Nanobody mutations against a PadR-like regulator

The target is a PadR-like family transcriptional regulator from Actinomycetes.

Target sequence: MRGVLDPCVLALVERRESYGYELAQALDAAGLGPIQGGTLYPVLLRLQRTGLLTASWREGSAGPARKYYRLTATGAEKLRLTRADWREFTAGVAAVLGEGTTR

Starting nanobody sequence: EVQLVESGGGLVKPGGSLRLSCAASGFPVDDKDMAWFRQAPGKEREFVSAIDVLGEIGYARSVKGRFTISRDNAKNSLYLQMNSLRAEDTAVYYCAAADGGGQDAMEESYDYWGQGTLVTVSS

Folding the sequences together gives this model.
């Protein structure tokens, strides 16, 4: 699950800076959840530690201070490469599963 | 076993300064996101400050500019330097750490807690 979440998190943060709770909601809404904090936050930490995301604390407009994540140039390049690999991988899986035009 | 032990609380006059310490054991102090929280009598526990494993620091609006969080890897300790103290800073101060890394300012984001140290700001 962890490796599958990495590109999803990078793609969501590419759209806009986000904090953990917001990312969990977005993943759930996409049909990939519910995602527990015990699963998501280690992913965020790893992506931050490896330089794919940066983080900063910000005061929320109406809520508590939150740790916002932002995509780095390295993260953007990794996401670009991963999208290409994912398209190839999922096409192969769909072919094996009989998805697509055969039915 | 992860343990956090706060110290350095006490009575201080308004406008004074105090330094809190949190001795961490069972993990390197730079290997978890860490935070200070406080709880005043009759109030909910509230976020004070946090530092993540990469040194990114956050402060609650009420303490920004007056309080400074830091850590010392050699002493395996987290610190809170509190300057320009006010009566509303009176609270039990807690040290906290998170297994999963970088969390928001919500207390449920933290997995380990110390017993707290009392800070009283009074004439």
């Amino acid at each position: 699950m962890r490796g599958v979440l990495d590109p999803c998190v990078l793609a969501l943060v590419e759209r806009r800076e986000s904090y953990g709770y917001e990312l969990a909601q977005a993943l759930d809404a996409a049909g990939l959840g519910p995602i527990q904090g015990g699963t998501l936050y280690p992913v965020l930490l790893r992506l931050q530690r490896t330089g794919l995301l940066t983080a900063s604390w910000r005061e929320g407009s109406a809520g508590p201070a939150r740790k916002y994540y932002r995509l780095t140039a390295t993260g953007a390049e990794k996401l670009r490469l991963t999208r290409a690999d994912w398209r190839e991988f999922t096409a192969g899986v769909a072919a094996v599963l009989g998805e697509g035009t055969t039915r | 076993e992860v343990q956090l032990v706060e110290s350095g609380g006490g009575l201080v006059k308004p406008g004074g300064s105090l330094r809190l310490s949190c001795a961490a054991s069972g993990f390197p102090v730079d290997d978890k996101d860490m935070a200070w929280f406080r709880q005043a009598p009759g109030k909910e526990r509230e976020f004070v400050s946090a530092i993540d494993v990469l040194g990114e620091i956050g402060y609650a609006r009420s303490v920004k500019g007056r309080f400074t969080i830091s850590r010392d890897n050699a002493k395996n300790s987290l610190y809170l330097q509190m300057n320009s103290l006010r009566a509303e800073d009176t609270a039990v101060y807690y040290c906290a750490a998170a297994d999963g890394g970088g969390q928001d300012a919500m207390e449920e984001s933290y997995d380990y807690w110390g017993q707290g140290t009392l800070v009283t700001v009074s004439s």

Every structure and outcome here is a computed prediction, and none is a measurement.

What do p.Gly102Ala and p.Tyr110Asp, both in CDR3, do to the starting nanobody?

Result: Predicted affinity is essentially unchanged, so the starting design remains the template, the best so far and the basis for the next mutant. Gly102 and Tyr110 only graze target Lys67 and Trp57, respectively, and their replacements make no lasting contact, although the binder shifts position.

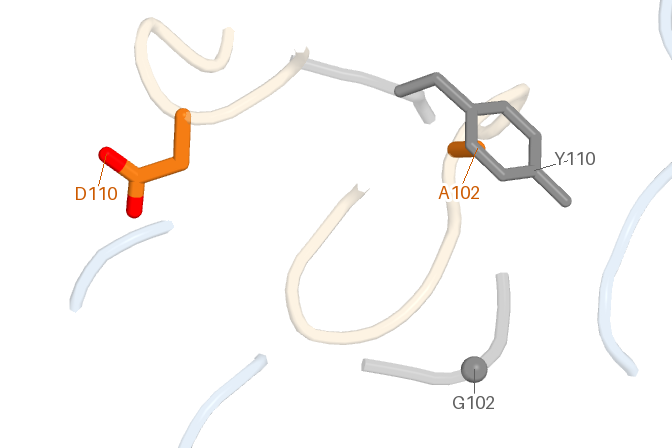
Mutations p.Gly102Ala and p.Tyr110Asp, with the old binder overlaid on the new pose, old side chains gray and new ones orange; target residues, blue in close-ups, are too distant to appear. Here and below, any dashes link polar atoms that lie close in one sampled model; only those that persist from model to model count as bonds in the text.

What follows from p.Glu56Leu in CDR2?

Result: Predicted affinity rises sharply, and this mutant becomes the template. Glu56 rests against target strand residues Ala55 and Ser56. Leucine keeps these contacts and adds target Trp57 and Lys67, whose ring and long carbon chain probably suit a hydrophobic neighbor. The gain comes despite binder Asp31 losing its salt bridge to target Arg49.

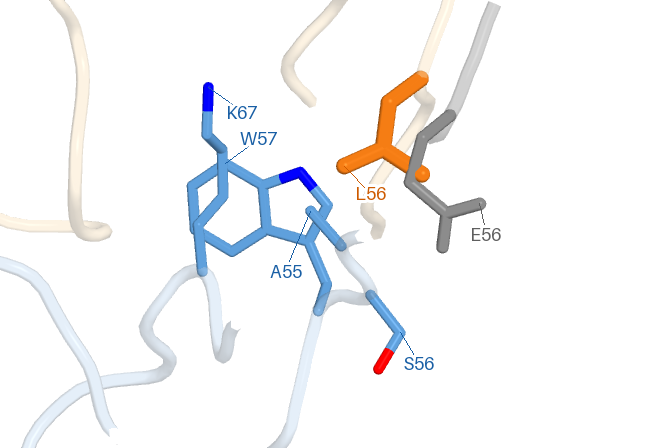
Mutation p.Glu56Leu with target Ala55, Ser56, Trp57 and Lys67.

How does p.Gly101Pro in CDR3 fare?

Result: By the model, the mutant is far less likely to bind. Gly101 has no persistent target contact, and the mutant cannot be placed reliably, so contacts offer no explanation. Proline may restrict the loop's backbone unfavorably.

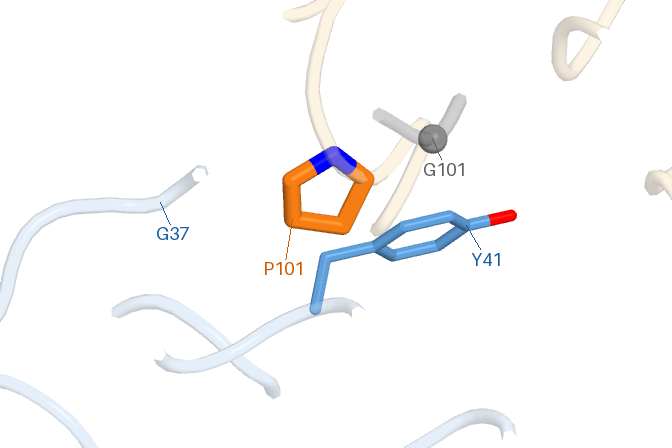
Mutation p.Gly101Pro with target Gly37 and Tyr41.

What is the effect of p.Ala105Trp, further along CDR3?

Result: It is predicted to destabilize the complex severely. Ala105 lies against target loop residue Ala65, their backbones joined by a hydrogen bond. With tryptophan, no dependable binding arrangement emerges, perhaps because the large ring does not fit.

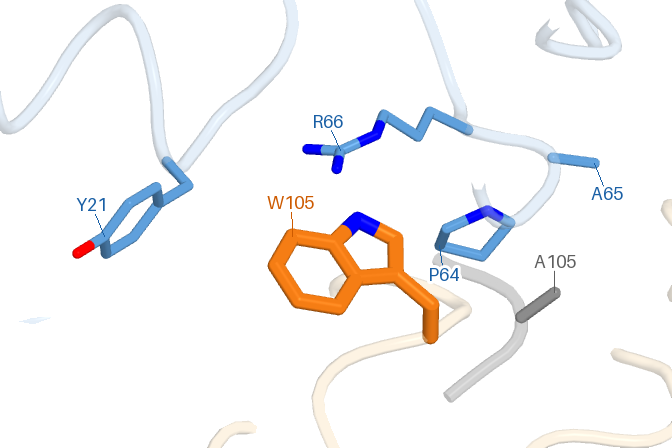
Mutation p.Ala105Trp with target Tyr21, Pro64, Ala65 and Arg66.

What happens when p.Leu54Glu in CDR2 joins p.Asp104Phe in CDR3?

Result: Predicted affinity falls. Leu54 covers target helix residues Leu45, Gln48 and Arg49, whereas glutamate keeps only Gln48. Phe104 trades a salt bridge with target Arg66 for contact with target Trp57 and Lys67, and binder Gln103 loses its backbone hydrogen bond to that lysine. Either mutation could be responsible.

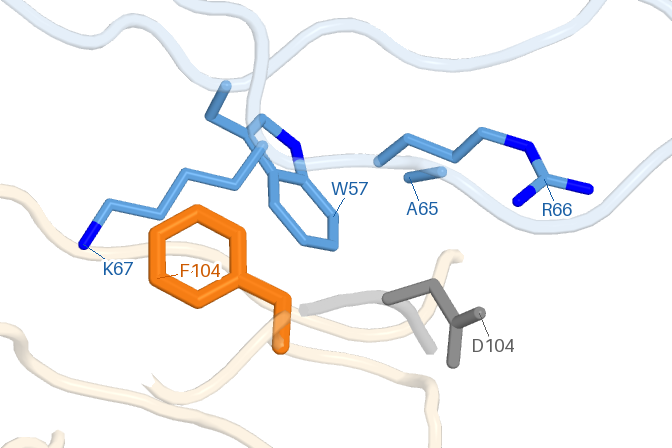
Mutation p.Asp104Phe with target Trp57, Ala65, Arg66 and Lys67.

How does the template respond to p.Asp104Glu with p.Met106Pro in CDR3?

Result: The pair is predicted to destabilize the complex. Glu104 hydrogen-bonds to the backbone of target Tyr21 instead of pairing with target Arg66, while Pro106, like methionine, touches target Pro64. Proline may reshape the loop and redirect the acid, but neither mutation is tested alone here.

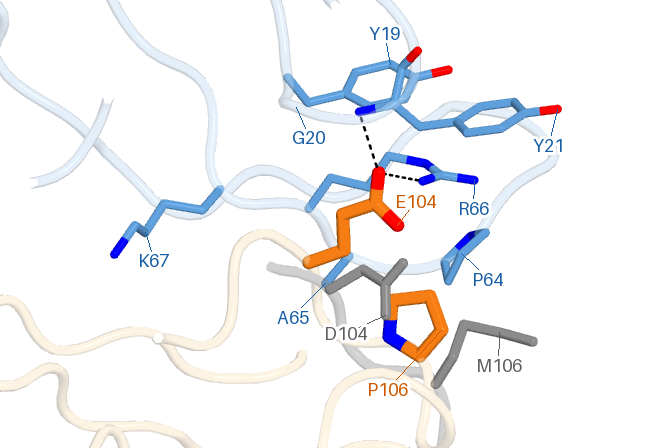
Mutations p.Asp104Glu and p.Met106Pro with target residues including Tyr21, Pro64 and Arg66.

What comes of combining p.Asp52Arg in CDR2 with p.Ala105Ile?

Result: Binding becomes much less likely in the model, which finds no trustworthy placement. Asp52 forms a salt bridge with target Lys67, so arginine could introduce repulsion. Branched isoleucine might also disturb the backbone bond to target Ala65.

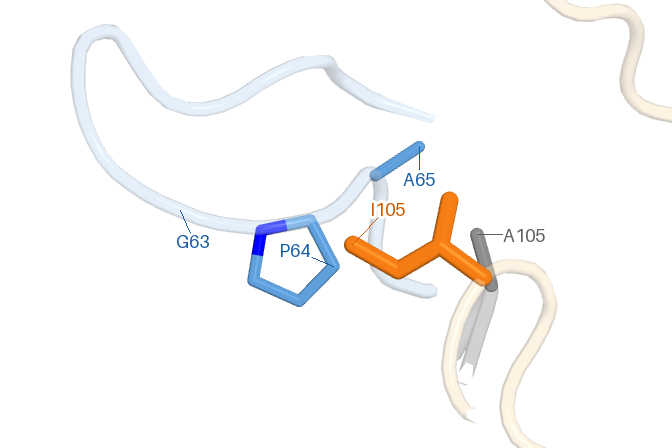
Mutation p.Ala105Ile, overlaid on the template's pose, with target Gly63, Pro64 and Ala65.

What if p.Asp104Glu is paired with p.Gly102Val?

Result: Predicted affinity rises, and both mutations enter the template. This time Glu104 keeps the salt bridge to target Arg66 and also reaches target Pro64, while binder Ala105 gains contact with target Trp57. Val102, like glycine, only brushes target Trp57 and Lys67, though it may stiffen the loop. The credit cannot be divided.

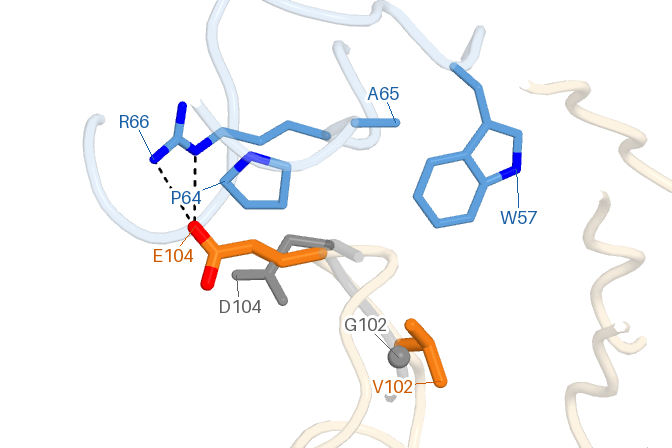
Mutations p.Asp104Glu and p.Gly102Val with target Trp57, Pro64, Ala65 and Arg66.

What does p.Asp33Tyr do in CDR1?

Result: Predicted affinity falls steeply. Asp33 makes only marginal contact with target Lys67 in this template. Tyrosine skims that lysine and target Leu45, and binder Ala50 loses contact with target Trp57. These small changes hardly explain the drop; a negative charge near the lysine may matter.

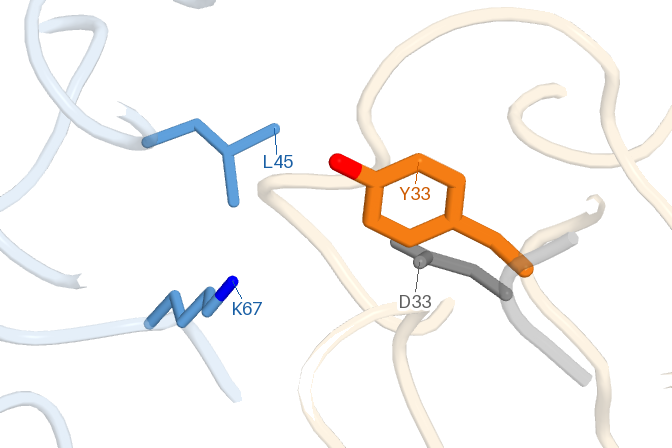
Mutation p.Asp33Tyr with target Leu45 and Lys67.

How do p.Gly101Phe and p.Ala105Leu act together?

Result: They are predicted to stabilize the complex, and both join the template. Where Gly101 only grazes target Tyr41, phenylalanine settles against target Leu45 and Lys67. Leu105 preserves alanine's contacts with target Trp57 and Ala65, including the backbone bond, and binder Val102 gains a backbone hydrogen bond to target Lys67. Added hydrophobic burial plausibly outweighs the loss of hydrogen bonds to target Gln48 and Glu59, though neither mutation is isolated.

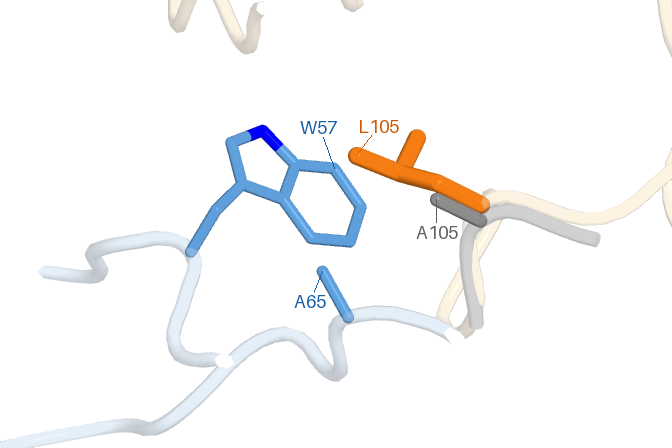
Mutation p.Ala105Leu with target Trp57 and Ala65.

What is the outcome of p.Leu54Asp?

Result: The model finds this mutant less likely to bind. Aspartate gains a hydrogen bond to target Gln48 and a salt bridge to target Arg49 but abandons target Leu45, and binder Val102 loses its backbone bond. Like the earlier glutamate, it suggests that this helix prefers a hydrophobic partner.

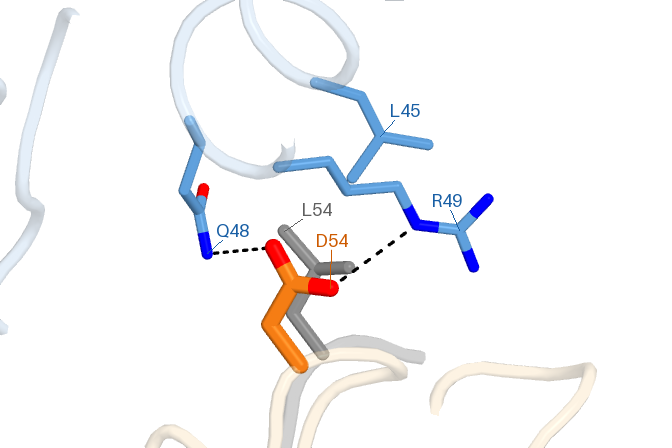
Mutation p.Leu54Asp with target Leu45, Gln48 and Arg49.

Where do p.Gln103Arg and p.Met106Leu in CDR3 lead?

Result: Predicted affinity falls. Arg103 retains contact with target Tyr41 and the backbone bond to target Lys67, but lacks glutamine's hydrogen bond to target Tyr69. Binder Val102 also loses its backbone bond. Leu106 still meets target Pro64, so the missing bonds are a plausible cause, without ruling out the leucine.

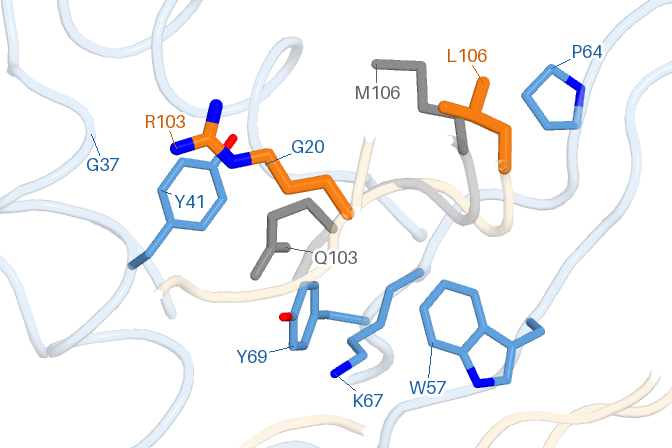
Mutations p.Gln103Arg and p.Met106Leu with target residues including Tyr41, Pro64, Lys67 and Tyr69.

How does p.Glu104Thr compare with the template?

Result: Predicted affinity holds about level, and the template keeps glutamate. Threonine stays against target Pro64 but gives up target Arg66, suggesting that this salt bridge adds little here.

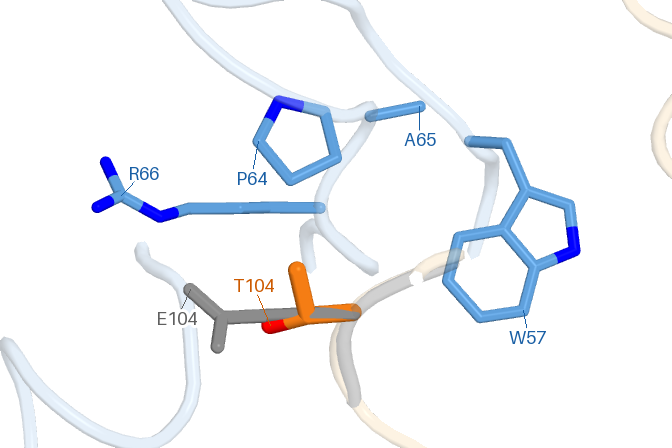
Mutation p.Glu104Thr with target Trp57, Pro64, Ala65 and Arg66.

What happens with p.Gln103Phe?

Result: The mutation is predicted to destabilize the complex. The ring lies against target Tyr41, Leu44 and Tyr69, and the backbone bond survives, but the hydrogen bond to Tyr69 disappears. Extra nonpolar contact apparently cannot replace it.

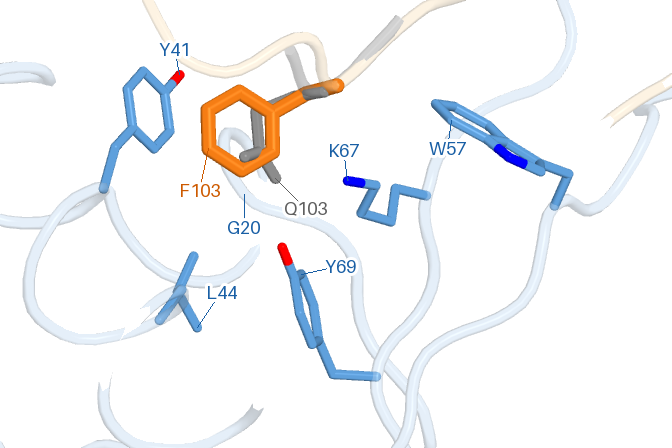
Mutation p.Gln103Phe with target residues including Tyr41, Leu44, Lys67 and Tyr69.

What does shortening the acid through p.Glu104Asp do?

Result: By the model, binding is about as likely as before, and the template stands. Aspartate keeps the salt bridge to target Arg66 but no longer reaches target Pro64. This tolerance hints that Val102 contributes to the earlier paired gain, although the surrounding loop now differs.

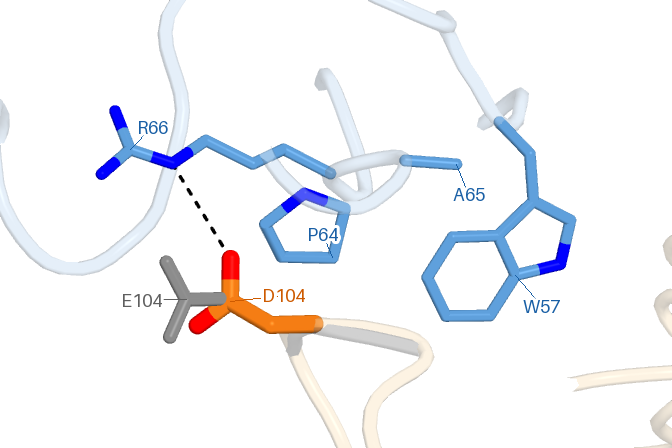
Mutation p.Glu104Asp with target Trp57, Pro64, Ala65 and Arg66.

How does p.Asp52Tyr affect the complex?

Result: There is a large fall in predicted affinity. Tyrosine touches target Leu45 and Lys67 and hydrogen-bonds to target Gln48 and Lys67, but cannot form aspartate's salt bridge. Binder Phe101 also leaves the lysine for target Tyr41 and Pro42. Together with the arginine mutant, this suggests that position 52 needs a small acid.

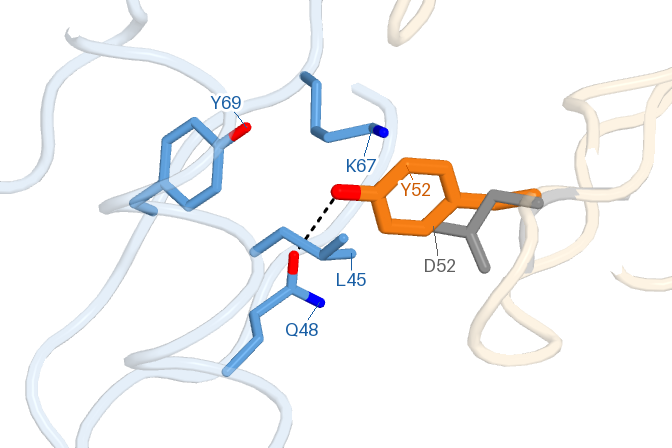
Mutation p.Asp52Tyr with target Leu45, Gln48, Lys67 and Tyr69.

What do p.Leu56Ile and p.Gln103Met do together?

Result: They are predicted to destabilize the complex greatly. Isoleucine, branching nearer the backbone, only skims the target strand that leucine covers and misses target Lys67. Met103 touches target Tyr41, Lys67 and Tyr69 without the hydrogen bond to Tyr69, while binder Phe101 and Val102 lose their hold on the lysine. Both mutations may contribute.

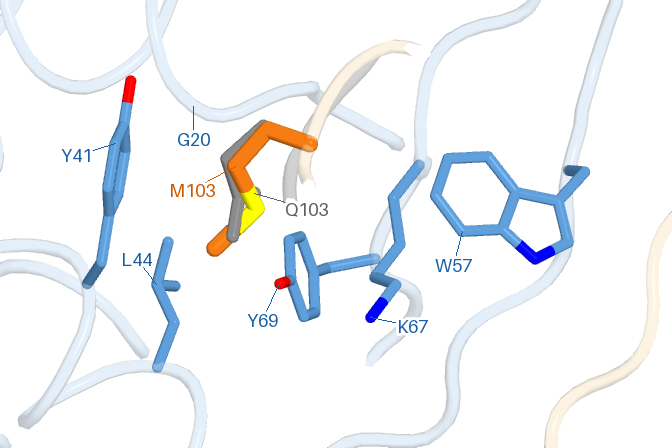
Mutation p.Gln103Met with target residues including Tyr41, Lys67 and Tyr69.

The best design carries p.Glu56Leu, p.Gly101Phe, p.Gly102Val, p.Asp104Glu and p.Ala105Leu, and its predicted affinity is far above that of the starting nanobody.

Final sequence: EVQLVESGGGLVKPGGSLRLSCAASGFPVDDKDMAWFRQAPGKEREFVSAIDVLGLIGYARSVKGRFTISRDNAKNSLYLQMNSLRAEDTAVYYCAAADGFVQELMEESYDYWGQGTLVTVSS

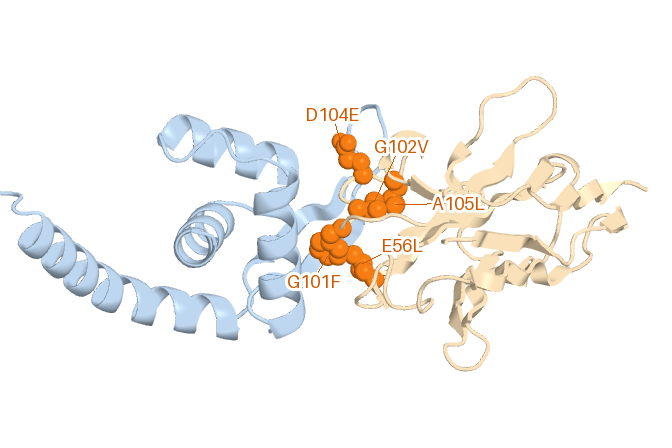
The final complex, with the target pale blue, the binder pale orange and the mutated side chains as orange spheres.

Against this target, the predictions favor leucine at binder position 56, facing the Trp57 strand, and at 54, facing the Leu45 helix. They favor aspartate at binder positions 33 and 52, near target Lys67, and glutamine at 103 to hydrogen-bond with target Tyr69. Binder Phe101, Val102 and Leu105, each supported only as part of a pair, give a hydrophobic CDR3 whose backbone bonds to target Ala65 and Lys67. Binder Met106 rests on target Pro64, and the unvaried framework Arg61 pairs with target Glu59. Binder position 104 accepts glutamate, aspartate or threonine.

In the binder, the predictions disfavor tyrosine at 33 or 52, an acid at 54, proline at 101, tryptophan at 105 and the tested replacements for Gln103. Added contact appears to help only when the key polar pairings survive.